The target is the ER-bound oxygenase mpaB/mpaB'/Rubber oxygenase catalytic domain-containing protein from bacteria.

Target sequence: MPSPLDTPIERFRLKLVEQVRNTFNDNASKQKPVPPSDDALFEKDTPIRMVHADIVGMMTGGIRALLLQMLHPHALQGVLDHSNFREDMHGRLQRTARFIAVTTFGHRDEAMKAIDRVNRIHAKVGGTLPDGSRYEATNPRTLAWVHVTEAQSFLAGYLRHVRPDMPSAEQDEYYRQIAVIARALGVDPVPETRREAEALFRELRTDLRPSPQAREIAQLVLNQRPKNTPPALQTMLGAEAVTMLPPFARSMLNLQRPVLTALPARAATWGMGRTLRWAFRQN

Starting minibinder: MENLSFDEMYEILQALAASGEPSDAEIRRLTKLLLHAMIETTFIAFGVDYSALTSDEEIFVAFAQALNNDDDDDDDDDSPKNFIII

Every structure and outcome here reflects how a prediction model sees the interface, and none was measured in a lab.

Q: In the binder's first helix, Phe6 rests on target Gln19 and Pro230, and Ala15 on Leu276. In its second, Arg29 grazes target Ile9. How does F6M/A15V/R29Y fare?

A: It performs on par with the starting design in silico and is not kept. Met6 retains only Pro230, while Val15 adds target Thr275 and Tyr29 settles against Ile9. Gains and losses may cancel.

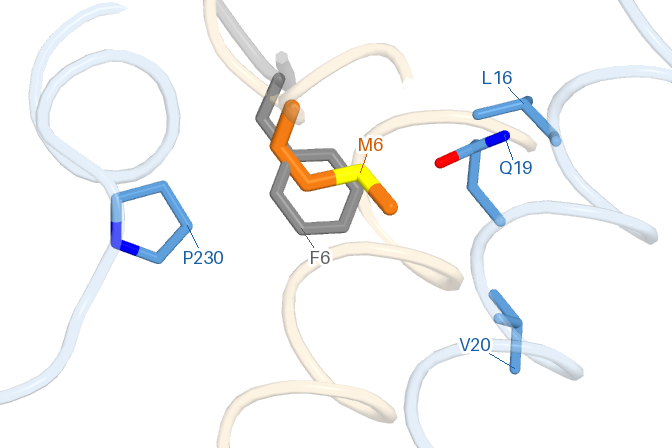
F6M with target Leu16, Gln19, Val20 and Pro230, showing the old side chain gray, the new one orange and the target blue. Throughout, dashed lines are the polar contacts of just the one model drawn; some don't hold up in repeat predictions, and the text doesn't count them.

Q: In the binder's third helix, Glu57 forms a salt bridge with target Arg49 and touches Ala53 and Phe105. Binder Ala62 meets target Pro33. What does E57K/A62L do?

A: The mutant underperforms in silico, so the starting design stays. Leu62 still meets Pro33, but Lys57 finds no lasting partner. Placing a positive charge near Arg49 is the likely cost.

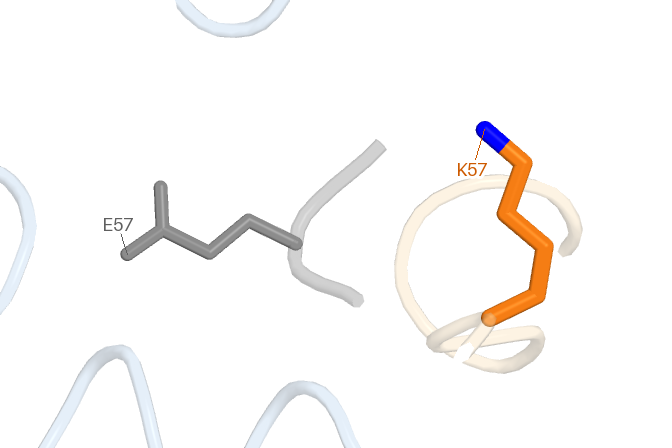
E57K, with the old binder overlaid on the new pose and no target residue near enough to draw.

Q: Binder Thr41, in the second helix, touches target Thr23. In the binder's tail, Phe83 lies against target Gly78, Val79, His122 and Val125, and Ile85 against Gln69, Arg92 and Val146. What comes of T41A/F83A/I85M?

A: It outperforms the start in silico and becomes the best design so far. Both alanines only skim the target, Met85 keeps Val146, and binder Ile86 gains target Ala137. Shedding the ring may let the tail settle differently, but the contacts offer no clear explanation, and no mutation can be credited alone.

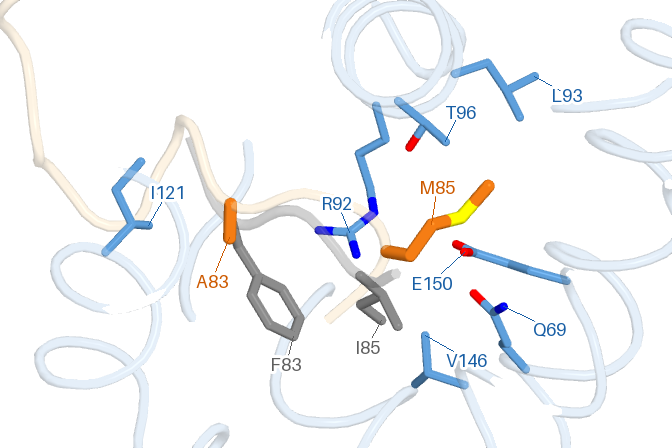
I85M and F83A with target residues including Gln69, Arg92, Ile121 and Val146.

Q: In the binder's second helix, Glu26 has no consistent partner and Ala37 sits on target Leu16. How does E26I/A37E compare?

A: In silico it underperforms the best design so far by a wide margin and is dropped. Ile26 reaches target Ile9, while Glu37 presses against Leu16, Val17 and Val20. Burying a carboxylate among these hydrophobic side chains probably costs more than the added contact returns.

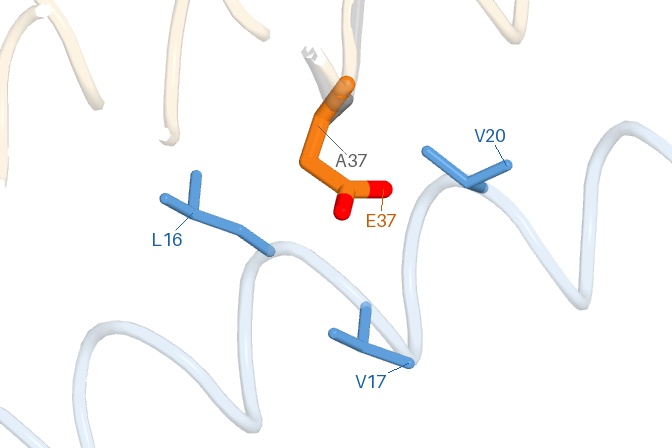
A37E beside target Leu16, Val17 and Val20.

Q: Binder Ile39, in the second helix, contacts target Ile55 and Met59. Binder Glu57 pairs with target Arg49, and the tail's Lys81 makes a backbone hydrogen bond to target Arg95. What about I39A/E57D/K81Q?

A: This mutant underperforms heavily in silico and is discarded. Asp57 keeps the salt bridge and Gln81 the backbone bond, but Ala39 hardly reaches the target. Lost hydrophobic packing at position 39 is the likeliest cause, though it is not tested alone.

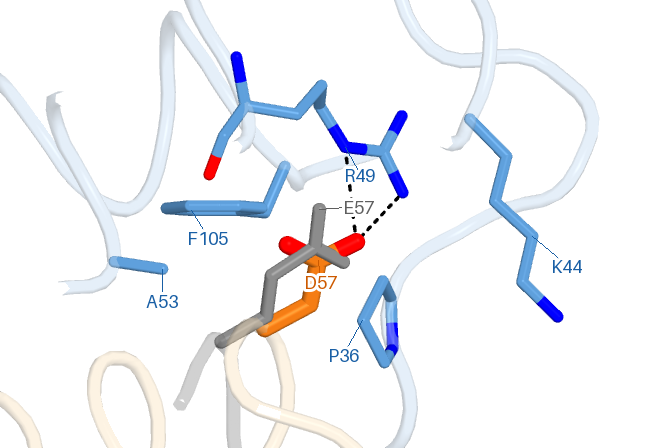
E57D with target Pro36, Lys44, Arg49, Ala53 and Phe105.

Q: In the binder's second helix, Lys32 forms a salt bridge with target Asp54 and lies along Val56 and His161. Its neighbour Leu33 brushes target Ile9, Arg13 and Leu16. What follows from K32Y/L33E?

A: The pair outperforms the best design so far in silico and is carried forward with T41A/F83A/I85M. Tyr32 hydrogen-bonds to Asp54 while keeping Val56 and His161, and Glu33 forms a salt bridge with Arg13. Either could help: tyrosine suits a partly polar, partly hydrophobic patch, and glutamate gives an underused position a complementary charge.

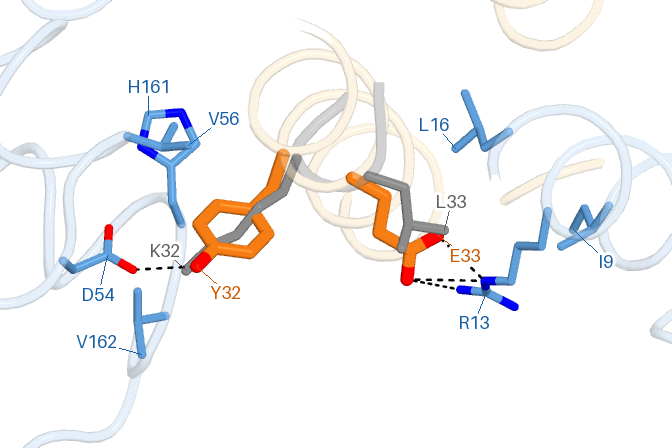
K32Y and L33E with target residues including Arg13, Asp54, Val56 and His161.

Q: Binder Ala37 and Glu40 touch target Leu16 and Val20 respectively, while the tail's Asp71 has no stable contact. How does A37G/E40Q/D71L perform?

A: It ties with the best design so far in silico and is set aside. Gly37 slips off Leu16, Gln40 keeps Val20, and Leu71 picks up target Gln94. Position 37 seems to tolerate shrinking better than taking on a larger, charged side chain.

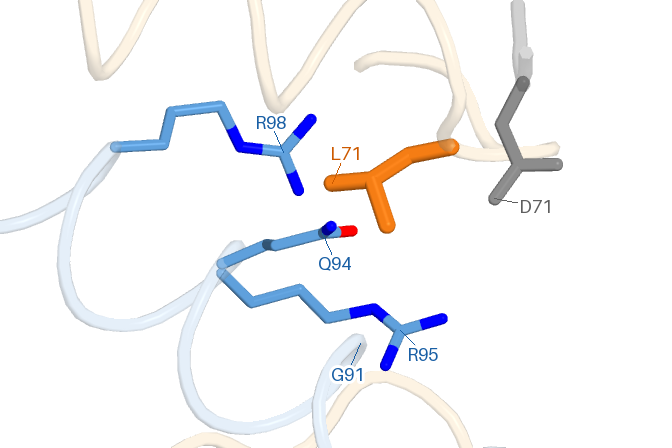
D71L near target Gly91, Gln94, Arg95 and Arg98.

Q: Met9 in the binder's first helix nestles against target Phe12, Lys15 and Leu16. Ala45 in its second skims target Thr23 and Asn25. What is the effect of M9L/A45E?

A: Performance in silico is about unchanged, and neither mutation is adopted. Leu9 keeps the same partners and adds target Gln19, suggesting that either hydrophobic side chain fits. Glu45 remains peripheral.

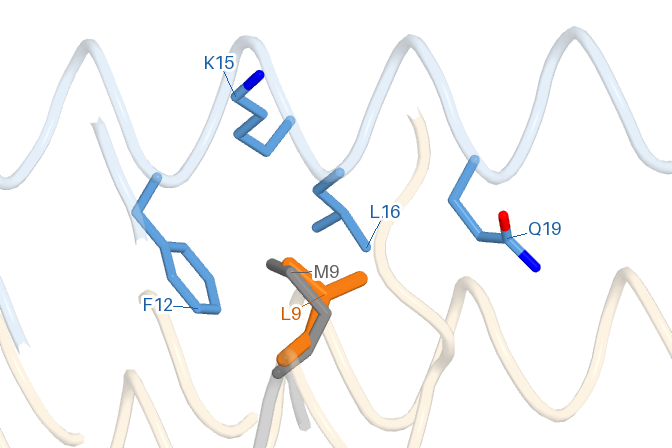
M9L with target Phe12, Lys15, Leu16 and Gln19.

Q: Binder Glu8, in the first helix, pairs with target Arg266 and touches Trp278. Binder Ala45 is peripheral, and Leu67 in the third helix meets target Gln94. Where does E8D/A45E/L67I land?

A: Level in silico with the best design so far, which stays. Asp8 loses the salt bridge, Glu45 contacts target Asn228, and Ile67 keeps Gln94. That bridge appears dispensable, unless gains elsewhere mask its loss.

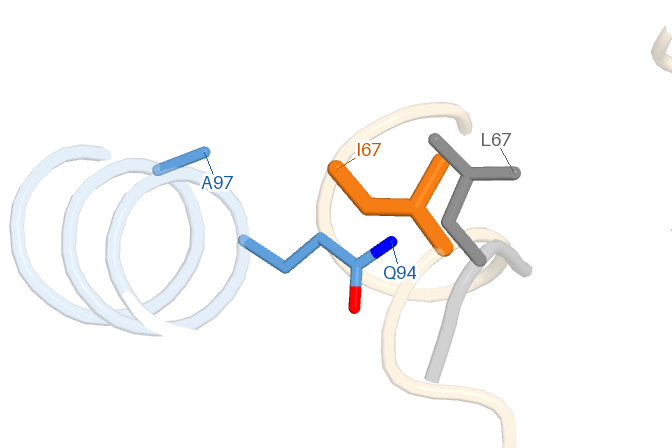
L67I beside target Gln94 and Ala97.

Q: Ser5, in the binder's opening loop, lightly touches target Gln19, while binder Glu8 engages Arg266 and Trp278. What happens with S5T/E8D?

A: The result is a draw in silico, and nothing is carried forward. Thr5 stays marginal, and this time Asp8 keeps both partners. These conservative swaps apparently preserve the local chemistry.

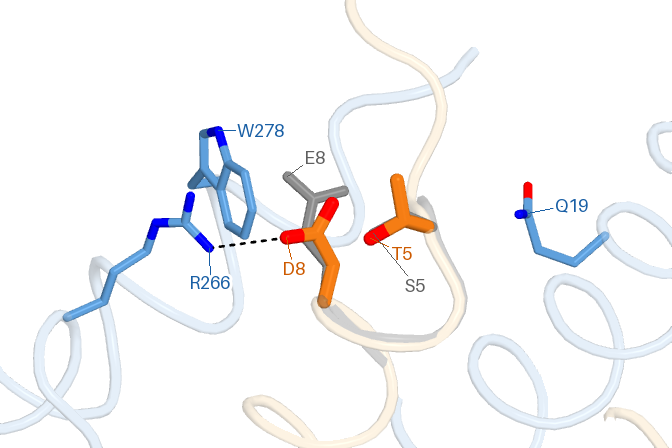
E8D and S5T with target Gln19, Arg266 and Trp278.

Q: Binder Ala18, in the first helix, touches target Thr261, and Arg28, in the second, touches target Arg160. Binder Glu57 holds its bridge to Arg49. How does A18G/R28E/E57W do?

A: It underperforms in silico and is rejected. Gly18 and Glu28 loosen their contacts, while Trp57 lies on target Pro36, Ala101 and Phe105 without the salt bridge. As with E57K, losing that charge pair may hurt, although glycine could also destabilize the first helix.

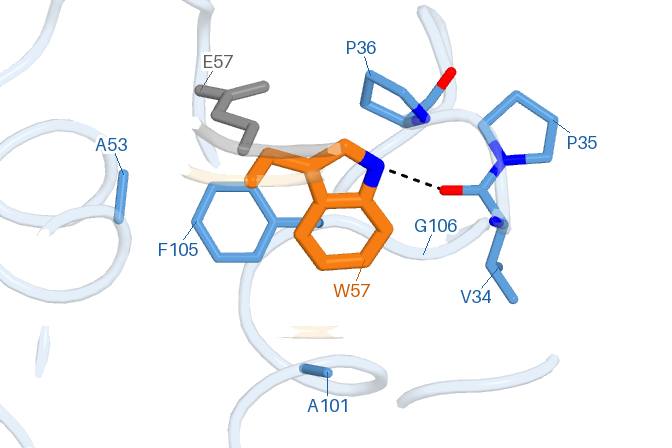
E57W with target residues including Pro36, Ala53, Ala101 and Phe105.

Q: Glu11 in the binder's first helix touches target Pro264 and forms a salt bridge with Arg266. Binder Leu67 rests on target Gln94. What does E11V/L67I bring?

A: It roughly matches the best design so far in silico and is not retained. Val11 shifts to target Met272, and Ile67 holds Gln94. Hydrophobic contact may compensate for the missing bridge.

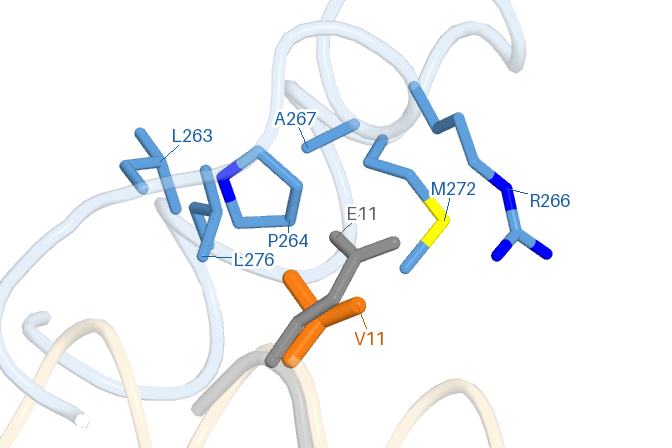
E11V with target residues including Pro264, Arg266 and Met272.

Q: Binder Met1 grazes target Gln282. The tail's Asp78 forms salt bridges with target Arg117 and Arg120 and a backbone hydrogen bond to Lys124. How does M1Q/D78P turn out?

A: There is no clear difference in silico, so the design stays as it is. Gln1 remains loosely engaged, and Pro78 trades the polar interactions for contact with target Ile121. Salt bridges on a presumably flexible tail may contribute little.

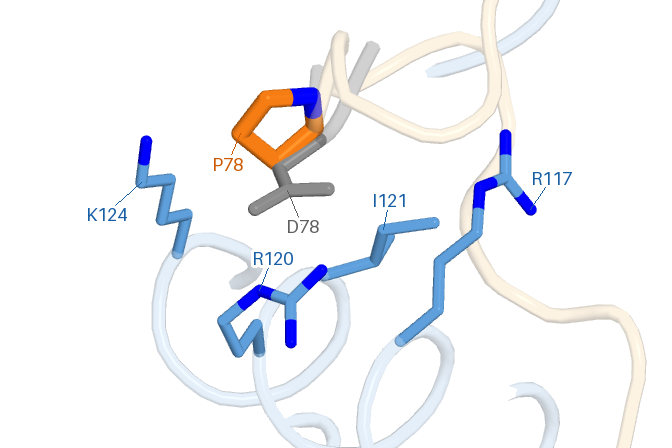
D78P among target Arg117, Arg120, Ile121 and Lys124.

Q: Asp7 in the binder's first helix touches target Pro231 and hydrogen-bonds to the backbone of Ala232. Binder Tyr32 engages target Asp54, Val56 and His161, and binder Asp78 pairs with Arg117 and Arg120. What results from D7V/Y32Q/D78Q?

A: The mutant underperforms sharply in silico and is dropped. The binder shifts on the target, Val7 loses the backbone bond, Gln32 still bonds to Asp54 but packs less, and Gln78 loses the bridges. Since D78P is tolerated, positions 7 and 32 are the stronger suspects.

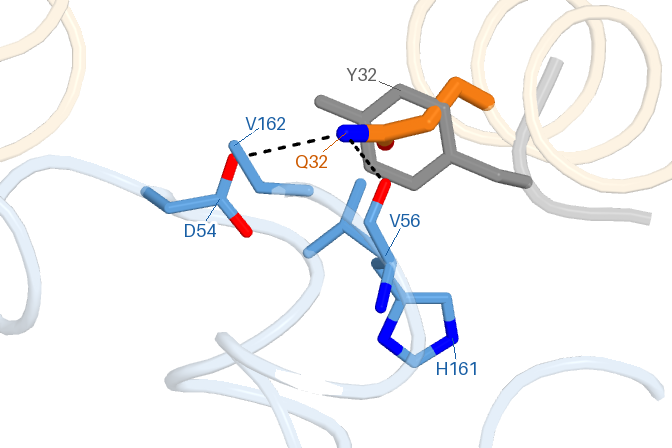
Y32Q with target Asp54, Val56, His161 and Val162.

The best design overall carries K32Y/L33E/T41A/F83A/I85M: MENLSFDEMYEILQALAASGEPSDAEIRRLTYELLHAMIEATFIAFGVDYSALTSDEEIFVAFAQALNNDDDDDDDDDSPKNAIMI

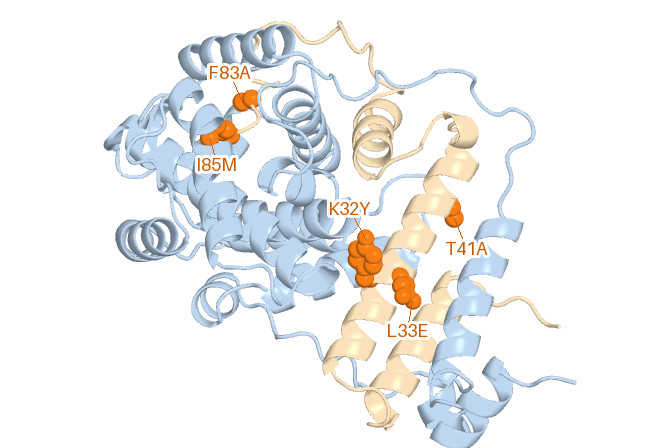
The final complex, with the target pale blue, the binder pale orange and the mutated side chains as orange spheres.

The predictions favor a binder with hydrophobic helical faces. Binder Met9, Leu30 and Leu34 cover target Phe12 and its neighbours. Binder Leu35 and Met38 meet the target stretch from Pro230 to Leu237, and binder Ile39, Phe60 and Phe63 gather around target Ile55. Most of these roles are inferred from modelled contacts alone, but the mutants suggest keeping position 39 bulky and hydrophobic and position 37 small.

Around this core, the predictions favor Asp7 bonded to the backbone of target Ala232, Tyr32 against target Asp54, and glutamates at binder positions 33 and 57 facing target Arg13 and Arg49. The tail needs neither a ring at 83 nor an acid at 78, and the binder's bridges to target Arg266 each seem expendable. Because the mutations come in groups, these assignments remain inferences. The changes to avoid appear to be burying a charge at 37, hollowing out 39, removing the acid at 57, and replacing Asp7 and Tyr32 together.